# Interface replacements in an antibody Fv against a DM10 domain-containing protein

The target is a DM10 domain-containing protein from Phlebotominae: MQAINDPEKLIFVALAETDGGLEKRIFLHFYCHDNSIEMIDEKTRKPFLRRIRVDHLTKKDFYVGSRLLIFGRNINIIDYGDSKTKKEL

The starting Fv, with heavy chain (HC) and light chain (LC) each numbered sequentially: VH: EVQLVQSGAEVKKPGASVKVSCKASGYTFTDYVMHWVRQAPGQGLEWIGGIYPLYDQTFYRRKFQGRVTMTADTSTSTVYMELSSLRSEDTAVYYCARDMSIFQIGMDYWGQGTLVTVSS VL: DVQVTQSPSSLSASVGDRVTITCRSSQSSDDISNYSYLSWYLHKPGKAPQLLIYEFDDRASGVPDRFSGSGSGTDFTLTISSLQPEDFATYYCQQDFGNTYTFGQGTKVEIK

Predicted complex (target, then binder):
């Protein structure tokens, strides 16, 4: 499966903890075929985390309500980012 | 501060392989992606691939898949790029370049370049 | 592979001129299925490339404010508001998809 239009991509809305205990609303994309993630600032659409493989996480770690630690940041998944992901999970 | 120091120029024959090194200093080596970019005479910049040393993750431009291998030695903070089955069109200056961070995107520090000449 | 095309391929300009270079990508940076980012580099013969603009419009450290980036989707622009003698160089845009990277073919800015 290639990256573009890959049906095994999951999209979430999450709260990412930043400096000072503030939370930032981000899109979290999980690419199932290579276990890579990326995070995009919802407001600015700029990277919060570049796409990178995270070998200790798999598809089953990504669901609404999941609390993850990724590169030292607490990431709380709060919603599905699209209807396709919601149907898949 | 941040420095990327590459190995010296190489002259190779078609069909051979070349291995170029890039030694990093002045930052936490494993926290940053290292890219390889080349420029053939009279041509523009061409991205070859990259490596994230923390997870030993590599990603290559499709054109080079099967001919390029990138490795990292965290004990020496050095990235290597090996290109095999060399052709005359592989003659170029090869650069290593560090990405800014996993939180930002851009190749902010570059090595001095390594001329690889492939001639029959 | 994604194609990134710069325009013009070369231009002649005088010190003090406003210079505009465009970059057009075959794949939108706003595609939610794979967001991407656009950077601009300067390259002079005998030197390593230098990052000018990252993430569409953010100036890299130490880059003068006469350099600015703009654009979204498939169309991006680098502007040099008042060309200086040190700005005669070849400029490259580069689109970053996380695990694949594409440079434009370059725009050579020459002294008139």

All structures here are predicted, and every binding outcome is computed from them rather than measured.

## Trial 1: LC E55I/Y101E

LC E55 rests against target P47, and LC Y101 hydrogen-bonds to target R50. Given E55I/Y101E, predicted binding stays about level, so the starting Fv remains the template, the design on which the next trial builds. The isoleucine touches target K46 as well as P47, and the glutamate forms a salt bridge with R50. The new charge pair may only repay the cost of taking a carboxylate out of water.

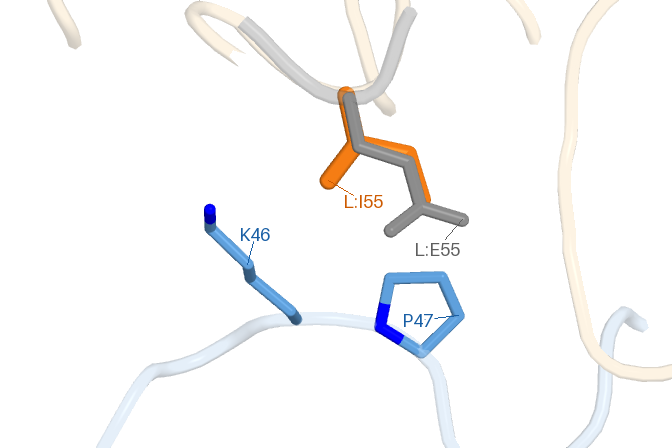
LC E55I beside target K46 and P47, with the old side chain in gray, the new one in orange and target residues in blue. The close-ups each come from a single predicted structure, whose polar contacts are dashed; only those that persist from model to model count as bonds in the text.

## Trial 2: HC Y52V/I102E

HC Y52 lies against target I52 and F71, while HC I102 contacts target L49, R50 and F71 and pairs its backbone with that of R50. Upon Y52V/I102E, the complex is predicted to form less readily, and the template stays. The variant cannot be placed reliably. Shrinking one side chain and charging another plausibly suits this hydrophobic patch poorly, though their effects cannot be separated.

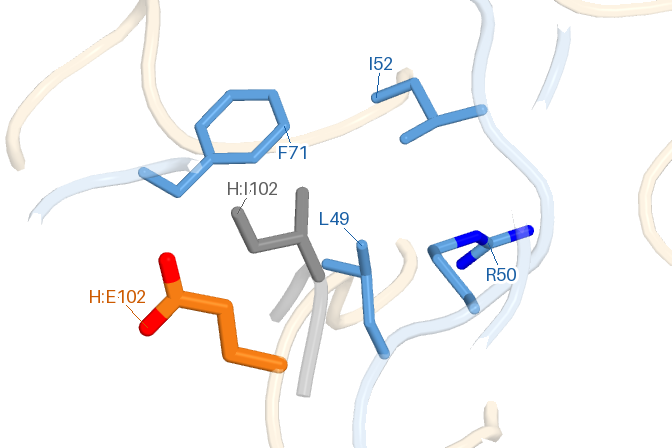
HC I102E, laid onto the template's pose, with target L49, R50, I52 and F71.

## Trial 3: HC Y52F and LC D58N

HC Y52 covers target I52 and F71, and LC D58 forms a salt bridge with target K46. The computed consequence of these replacements is roughly preserved binding, and neither is kept. Phenylalanine makes the same contacts as tyrosine, and asparagine holds K46 through a hydrogen bond. Both the hydroxyl and the charge appear dispensable, the latter perhaps because LC D57 also pairs with K46.

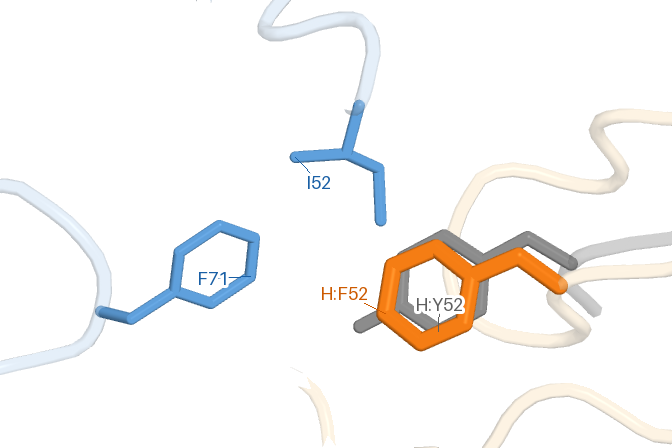
HC Y52F with target I52 and F71.

## Trial 4: LC S33G/E55D

The backbone of LC S33 hydrogen-bonds to target K9, and LC E55 leans on target P47. When introduced into the template, S33G/E55D impairs predicted binding and is set aside. No dependable pose emerges. Glycine may loosen CDR-L1, or the shorter aspartate may fail to reach P47.

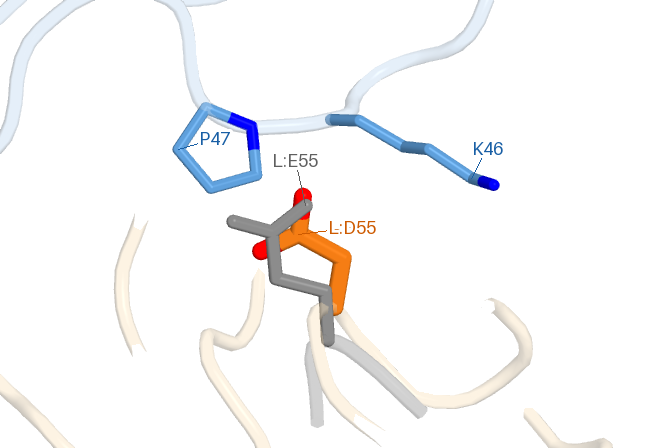
LC E55D with target K46 and P47.

## Trial 5: LC Y35V/Y37L

LC Y35 sits against target H29, I40 and R45 and hydrogen-bonds to that arginine, while LC Y37 covers target K46 and P47. Y35V/Y37L is expected to make the Fv a looser binder than the template, which stands. The variant's placement is uncertain, but smaller, branched side chains may fit poorly where the flat rings lay.

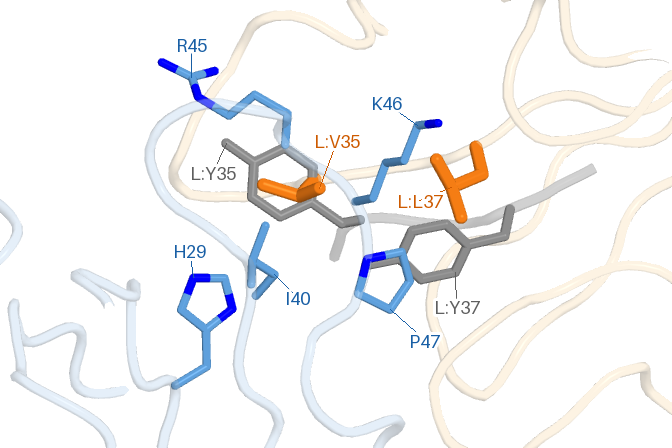
LC Y35V/Y37L with target H29, I40, R45, K46 and P47.

## Trial 6: HC I105K and LC Y35Q

HC I105 nestles against target P47 and R50, and LC Y35 spans target H29, I40 and R45. Modelled binding under these replacements is severely impaired, and both are dropped. There is no trustworthy pose to inspect. A lysine beside R50 would invite charge repulsion, although the change at LC 35 may contribute too.

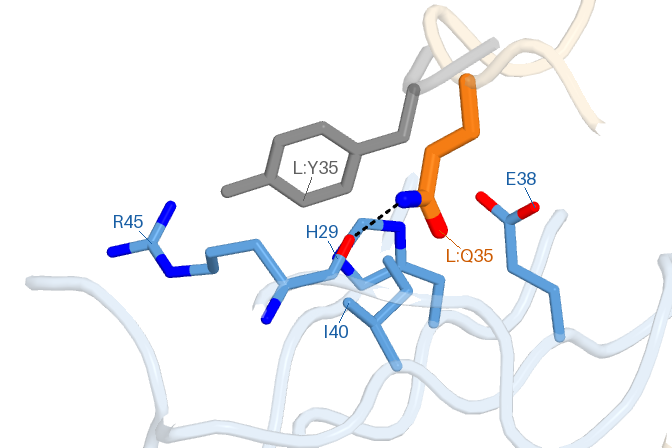
LC Y35Q with target H29, E38, I40 and R45.

## Trial 7: HC Y55N

HC Y55, in CDR-H2, rests on target F71. Given Y55N, predicted binding rises sharply, and this variant becomes the template. The asparagine lies against target R53, its backbone hydrogen-bonding to that residue and its side chain to the R53 backbone. Elsewhere, HC F103 picks up F71 and LC N99 meets target R51.

As the only replacement, Y55N earns the credit. A short amide probably matches the exposed backbone of this target loop better than a bulky ring does, and F71 still finds an aromatic partner.

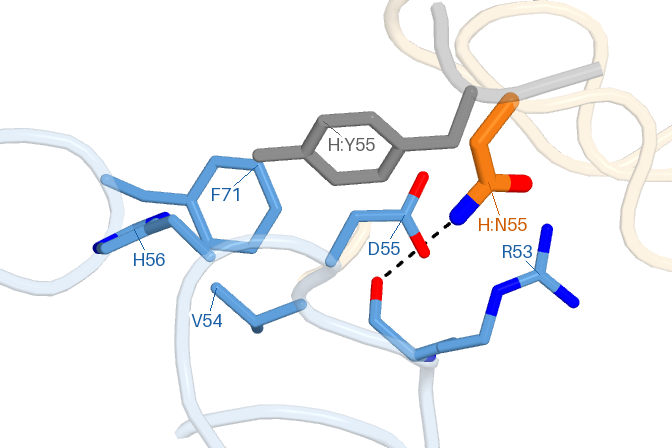
HC Y55N with target R53, V54, D55, H56 and F71.

## Trial 8: HC H35P/N55I

HC H35 only grazes target R50, whereas HC N55 is hydrogen-bonded to target R53. Upon H35P/N55I, the complex is predicted to form far less readily, so the template is unchanged. Isoleucine keeps the packing and the bond from its own backbone, but its side chain cannot bond to the R53 backbone. HC F103 leaves target F71, while LC D96 gains a salt bridge with R50. The missing amide could explain the loss, as could proline distorting the base of CDR-H1.

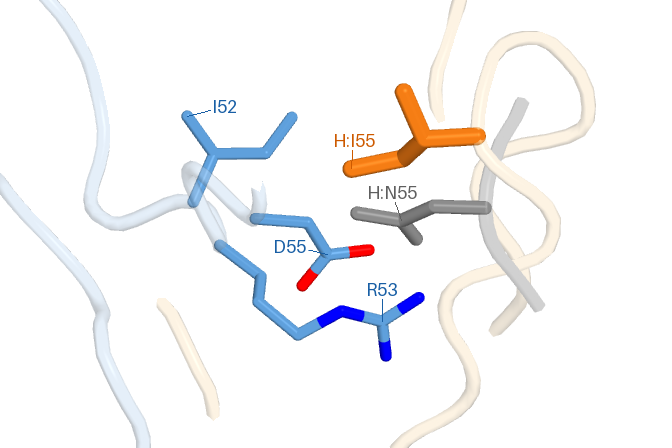
HC N55I with target I52, R53 and D55.

## Trial 9: HC F59H

HC F59 lightly brushes target R51 and I52. The computed consequence of F59H is weakened binding, and the phenylalanine stays. Histidine makes no lasting target contact, although HC I102 reaches target I52 and LC D96 pairs with target R50. These contacts do not explain the decline.

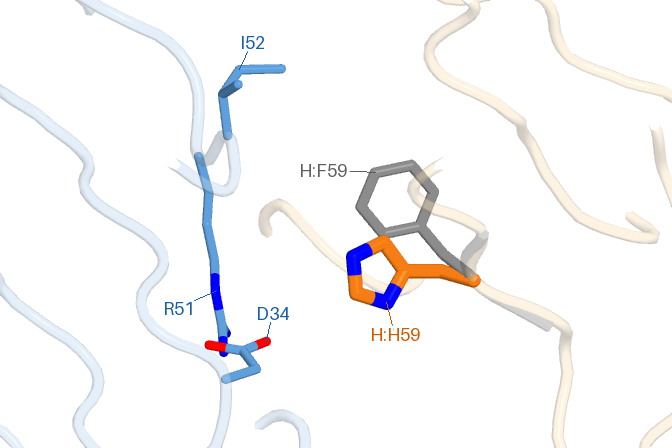
HC F59H with target D34, R51 and I52.

## Trial 10: LC E55V/F56E

In this template, LC E55 lies along target K46 and P47, and LC F56 just reaches target R45. Introducing E55V/F56E impairs predicted binding, and the pair is discarded. Valine keeps the packing at LC 55, but the new glutamate finds no steady partner, and HC I105 loses target R50. Removing the ring may unsettle neighbouring loops, though neither replacement is tested alone.

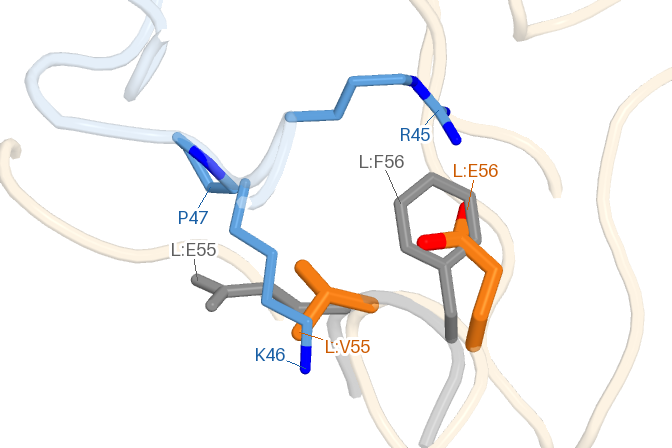
LC E55V/F56E with target R45, K46 and P47.

## Trial 11: LC I32Y/N99Q

LC I32 contacts target I11, and LC N99 sits against target R51. I32Y/N99Q is expected to make a much looser binder, so the template holds. The pose shifts, leaving the tyrosine skimming target K9 and H29 and the glutamine scarcely touching R51. Despite new hydrophobic contacts from the HC, its I102 loses both packing and backbone pairing with target R50. The larger side chains may push the Fv out of register with that loop.

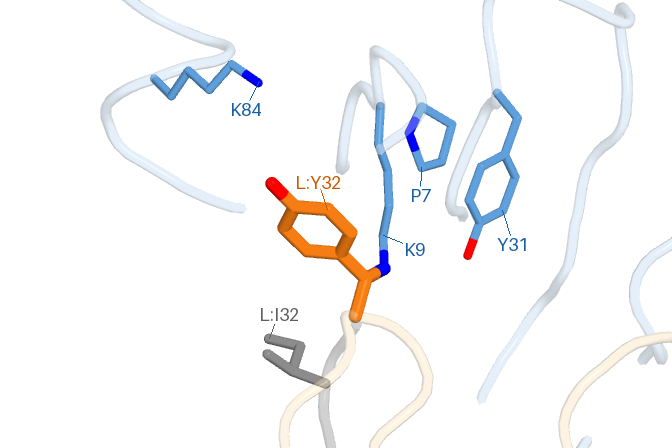
LC I32Y, with the template laid onto the variant's pose, beside target P7, K9, Y31 and K84.

## Trial 12: HC Q104E and LC G98N

HC Q104 makes glancing contact with target P47 and R50, as LC G98 does with target R50 and R51. Modelled binding under these replacements is essentially preserved, and the template stays. The asparagine hydrogen-bonds to R51 and LC N99 gains a bond to R50, but the glutamate has no steady target contact. The added bonds may simply replace bonds to water.

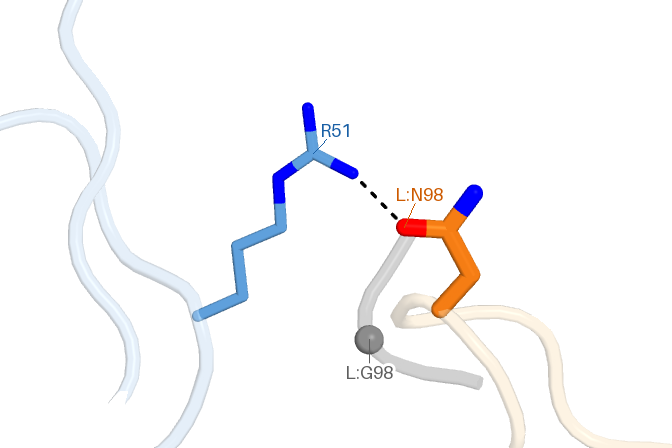
LC G98N with target R51.

## Trial 13: LC D30Q/N99R

LC D30 is marginally in touch with target R45, and LC N99 rests on target R51. Given D30Q/N99R, predicted binding drops steeply, and neither is kept. The glutamine has no stable target contact, while the arginine forms a salt bridge with target D34 but brings its charge close to R51. The pose shifts, parting HC I102 from target R50 and LC S33 from target K9. As in trial 11, a longer residue at LC 99 accompanies the shift, which suggests crowding, here perhaps compounded by repulsion.

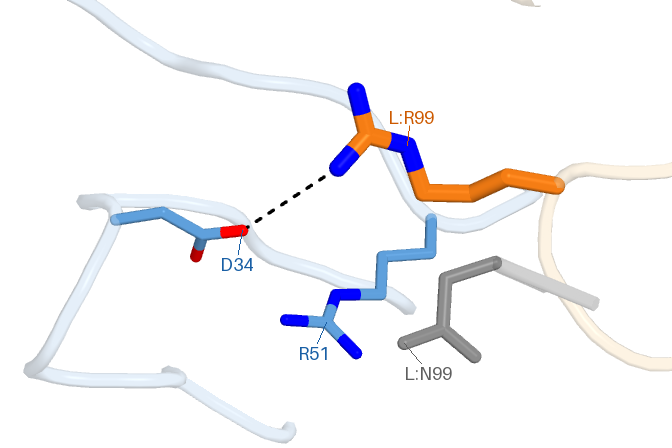
LC N99R with target D34 and R51.

## Trial 14: HC Q57E and LC D96Y

HC Q57 lies against target R53 and hydrogen-bonds to its backbone, while LC D96 hardly touches target R50. Upon these replacements, the complex is predicted to form more readily, and both enter the template. Glutamate keeps the R53 contacts despite sitting near the like charge of target D34, and tyrosine only brushes R50 and R51. LC N99 now hydrogen-bonds to R50 and the R51 backbone, and HC I102 adds target I52. The acid may suit this arginine-rich loop, or the ring may settle CDR-L3 against it; the trial cannot tell which.

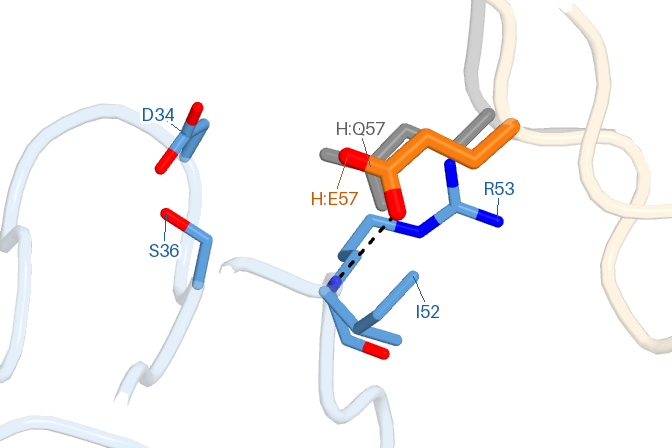
HC Q57E with target D34, S36, I52 and R53.

## Trial 15: HC Y52F and LC Y35P

HC Y52 still covers target I52 and F71, and LC Y35 now touches target F27, H29, I40 and R45. The pair is expected to make the Fv a tighter binder, and it is carried forward. Phenylalanine keeps the same partners, proline fits against target H29, E38 and I40, and LC I32 also reaches I40.

Since HC Y52F was part of a neutral pair in trial 3, proline is the likelier contributor, though it is not isolated. It may fix CDR-L1 in a useful shape, which valine and glutamine would be less able to do.

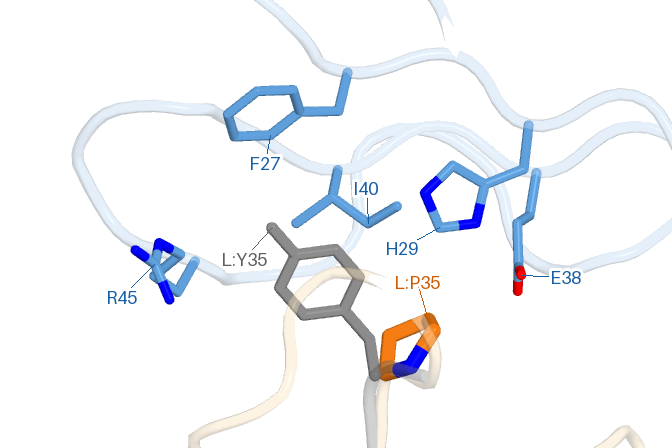
LC Y35P with target F27, H29, E38, I40 and R45.

## Trial 16: HC I102F and LC F56Y

HC I102 sits among target L49, R50, I52 and F71, backbone-paired with R50, while LC F56 skims target R45 and K46. Introduced together, the replacements greatly impair predicted binding, and the template stands. The tyrosine settles on K46. The new phenylalanine retains the backbone bond but no longer packs against L49 or R50, and HC F52 and F103 both lose F71. A ring at HC 102 probably crowds its neighbours out of the cluster.

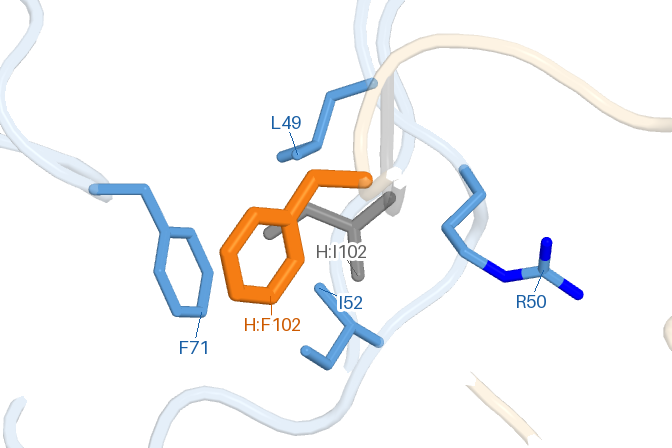
HC I102F with target L49, R50, I52 and F71.

## Trial 17: HC D31G

HC D31, in CDR-H1, has no persistent contact with the target. The computed consequence of D31G is about the same binding, and the aspartate stays. Glycine makes no steady contact either, so this side chain seems to matter little to the interface.

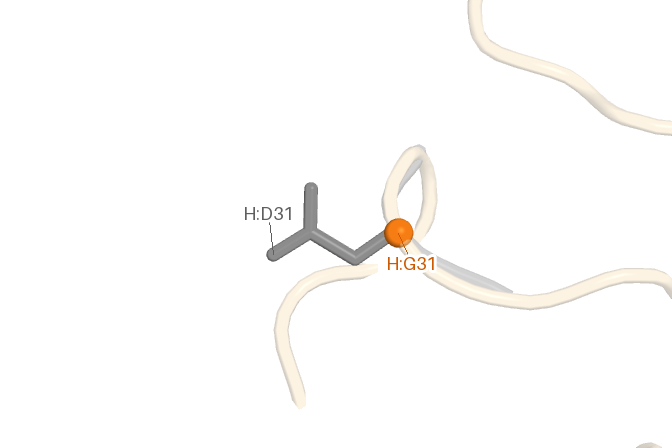
HC D31G, with no target residue near enough to draw.

## Trial 18: HC H35A and LC S33H

HC H35 grazes target R50, and LC S33 bonds through its backbone to target K9. Modelled binding under these replacements is roughly preserved, and the template is retained. Alanine has no steady target contact. The new histidine keeps the K9 bond, lies against target I11 and F27 and hydrogen-bonds to target H29. However, LC I32 and P35 lose contacts with H29, and LC Y96 loses a bond to the target R51 backbone, so gains and losses may cancel.

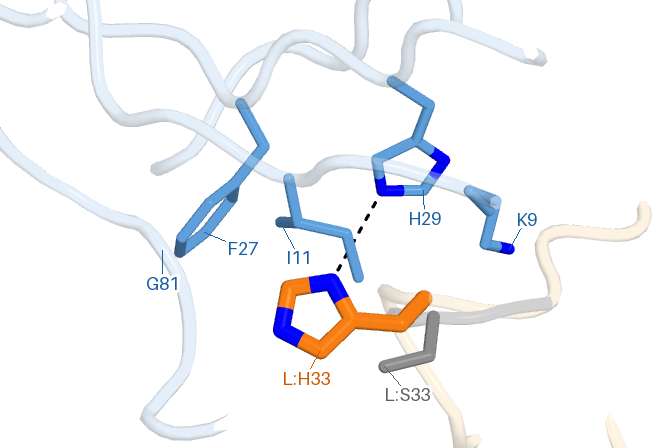
LC S33H with target K9, I11, F27, H29 and G81.

## The best design

The trial 15 variant ranks highest, with predicted binding far better than the starting Fv's and a confidently modelled interface. It carries HC Y52F/Y55N/Q57E and LC Y35P/D96Y.

Its sequence is: VH: EVQLVQSGAEVKKPGASVKVSCKASGYTFTDYVMHWVRQAPGQGLEWIGGIFPLNDETFYRRKFQGRVTMTADTSTSTVYMELSSLRSEDTAVYYCARDMSIFQIGMDYWGQGTLVTVSS VL: DVQVTQSPSSLSASVGDRVTITCRSSQSSDDISNPSYLSWYLHKPGKAPQLLIYEFDDRASGVPDRFSGSGSGTDFTLTISSLQPEDFATYYCQQYFGNTYTFGQGTKVEIK

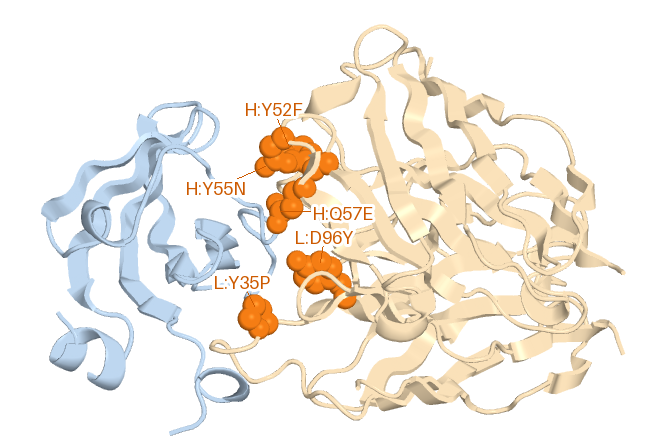
The whole final complex, with the target in pale blue, the binder in pale orange and side chains that differ from the start as orange spheres.

## What this target wants from a binder

The predictions favor a close fit along the target loop from K46 to R53, including its backbone. A small amide at HC 55, bonded to target R53, has the clearest support. Glutamate at HC 57 and tyrosine at LC 96 are favored as a pair, and asparagine suits LC 99 beside target R51. Target R50 is held by HC D99, I102 and I105 and LC Y101, while target K46 meets LC Y37 and the acids of CDR-L2.

The patch of target L49, I52 and F71 appears to want hydrophobic side chains of matching size: isoleucine at HC 102, flanked by aromatic rings at HC 52 and 103. Against target H29 and I40, the favored design has proline at LC 35.

The predictions argue against charge or extra bulk at HC 102, lysine at HC 105, longer residues at LC 99 and proline at HC 35, though each was tested with a second replacement. Histidine at HC 59 is disfavored on its own. Above all, they favor keeping HC I102 seated against target R50, since new contacts elsewhere never make up for displacing it in these variants.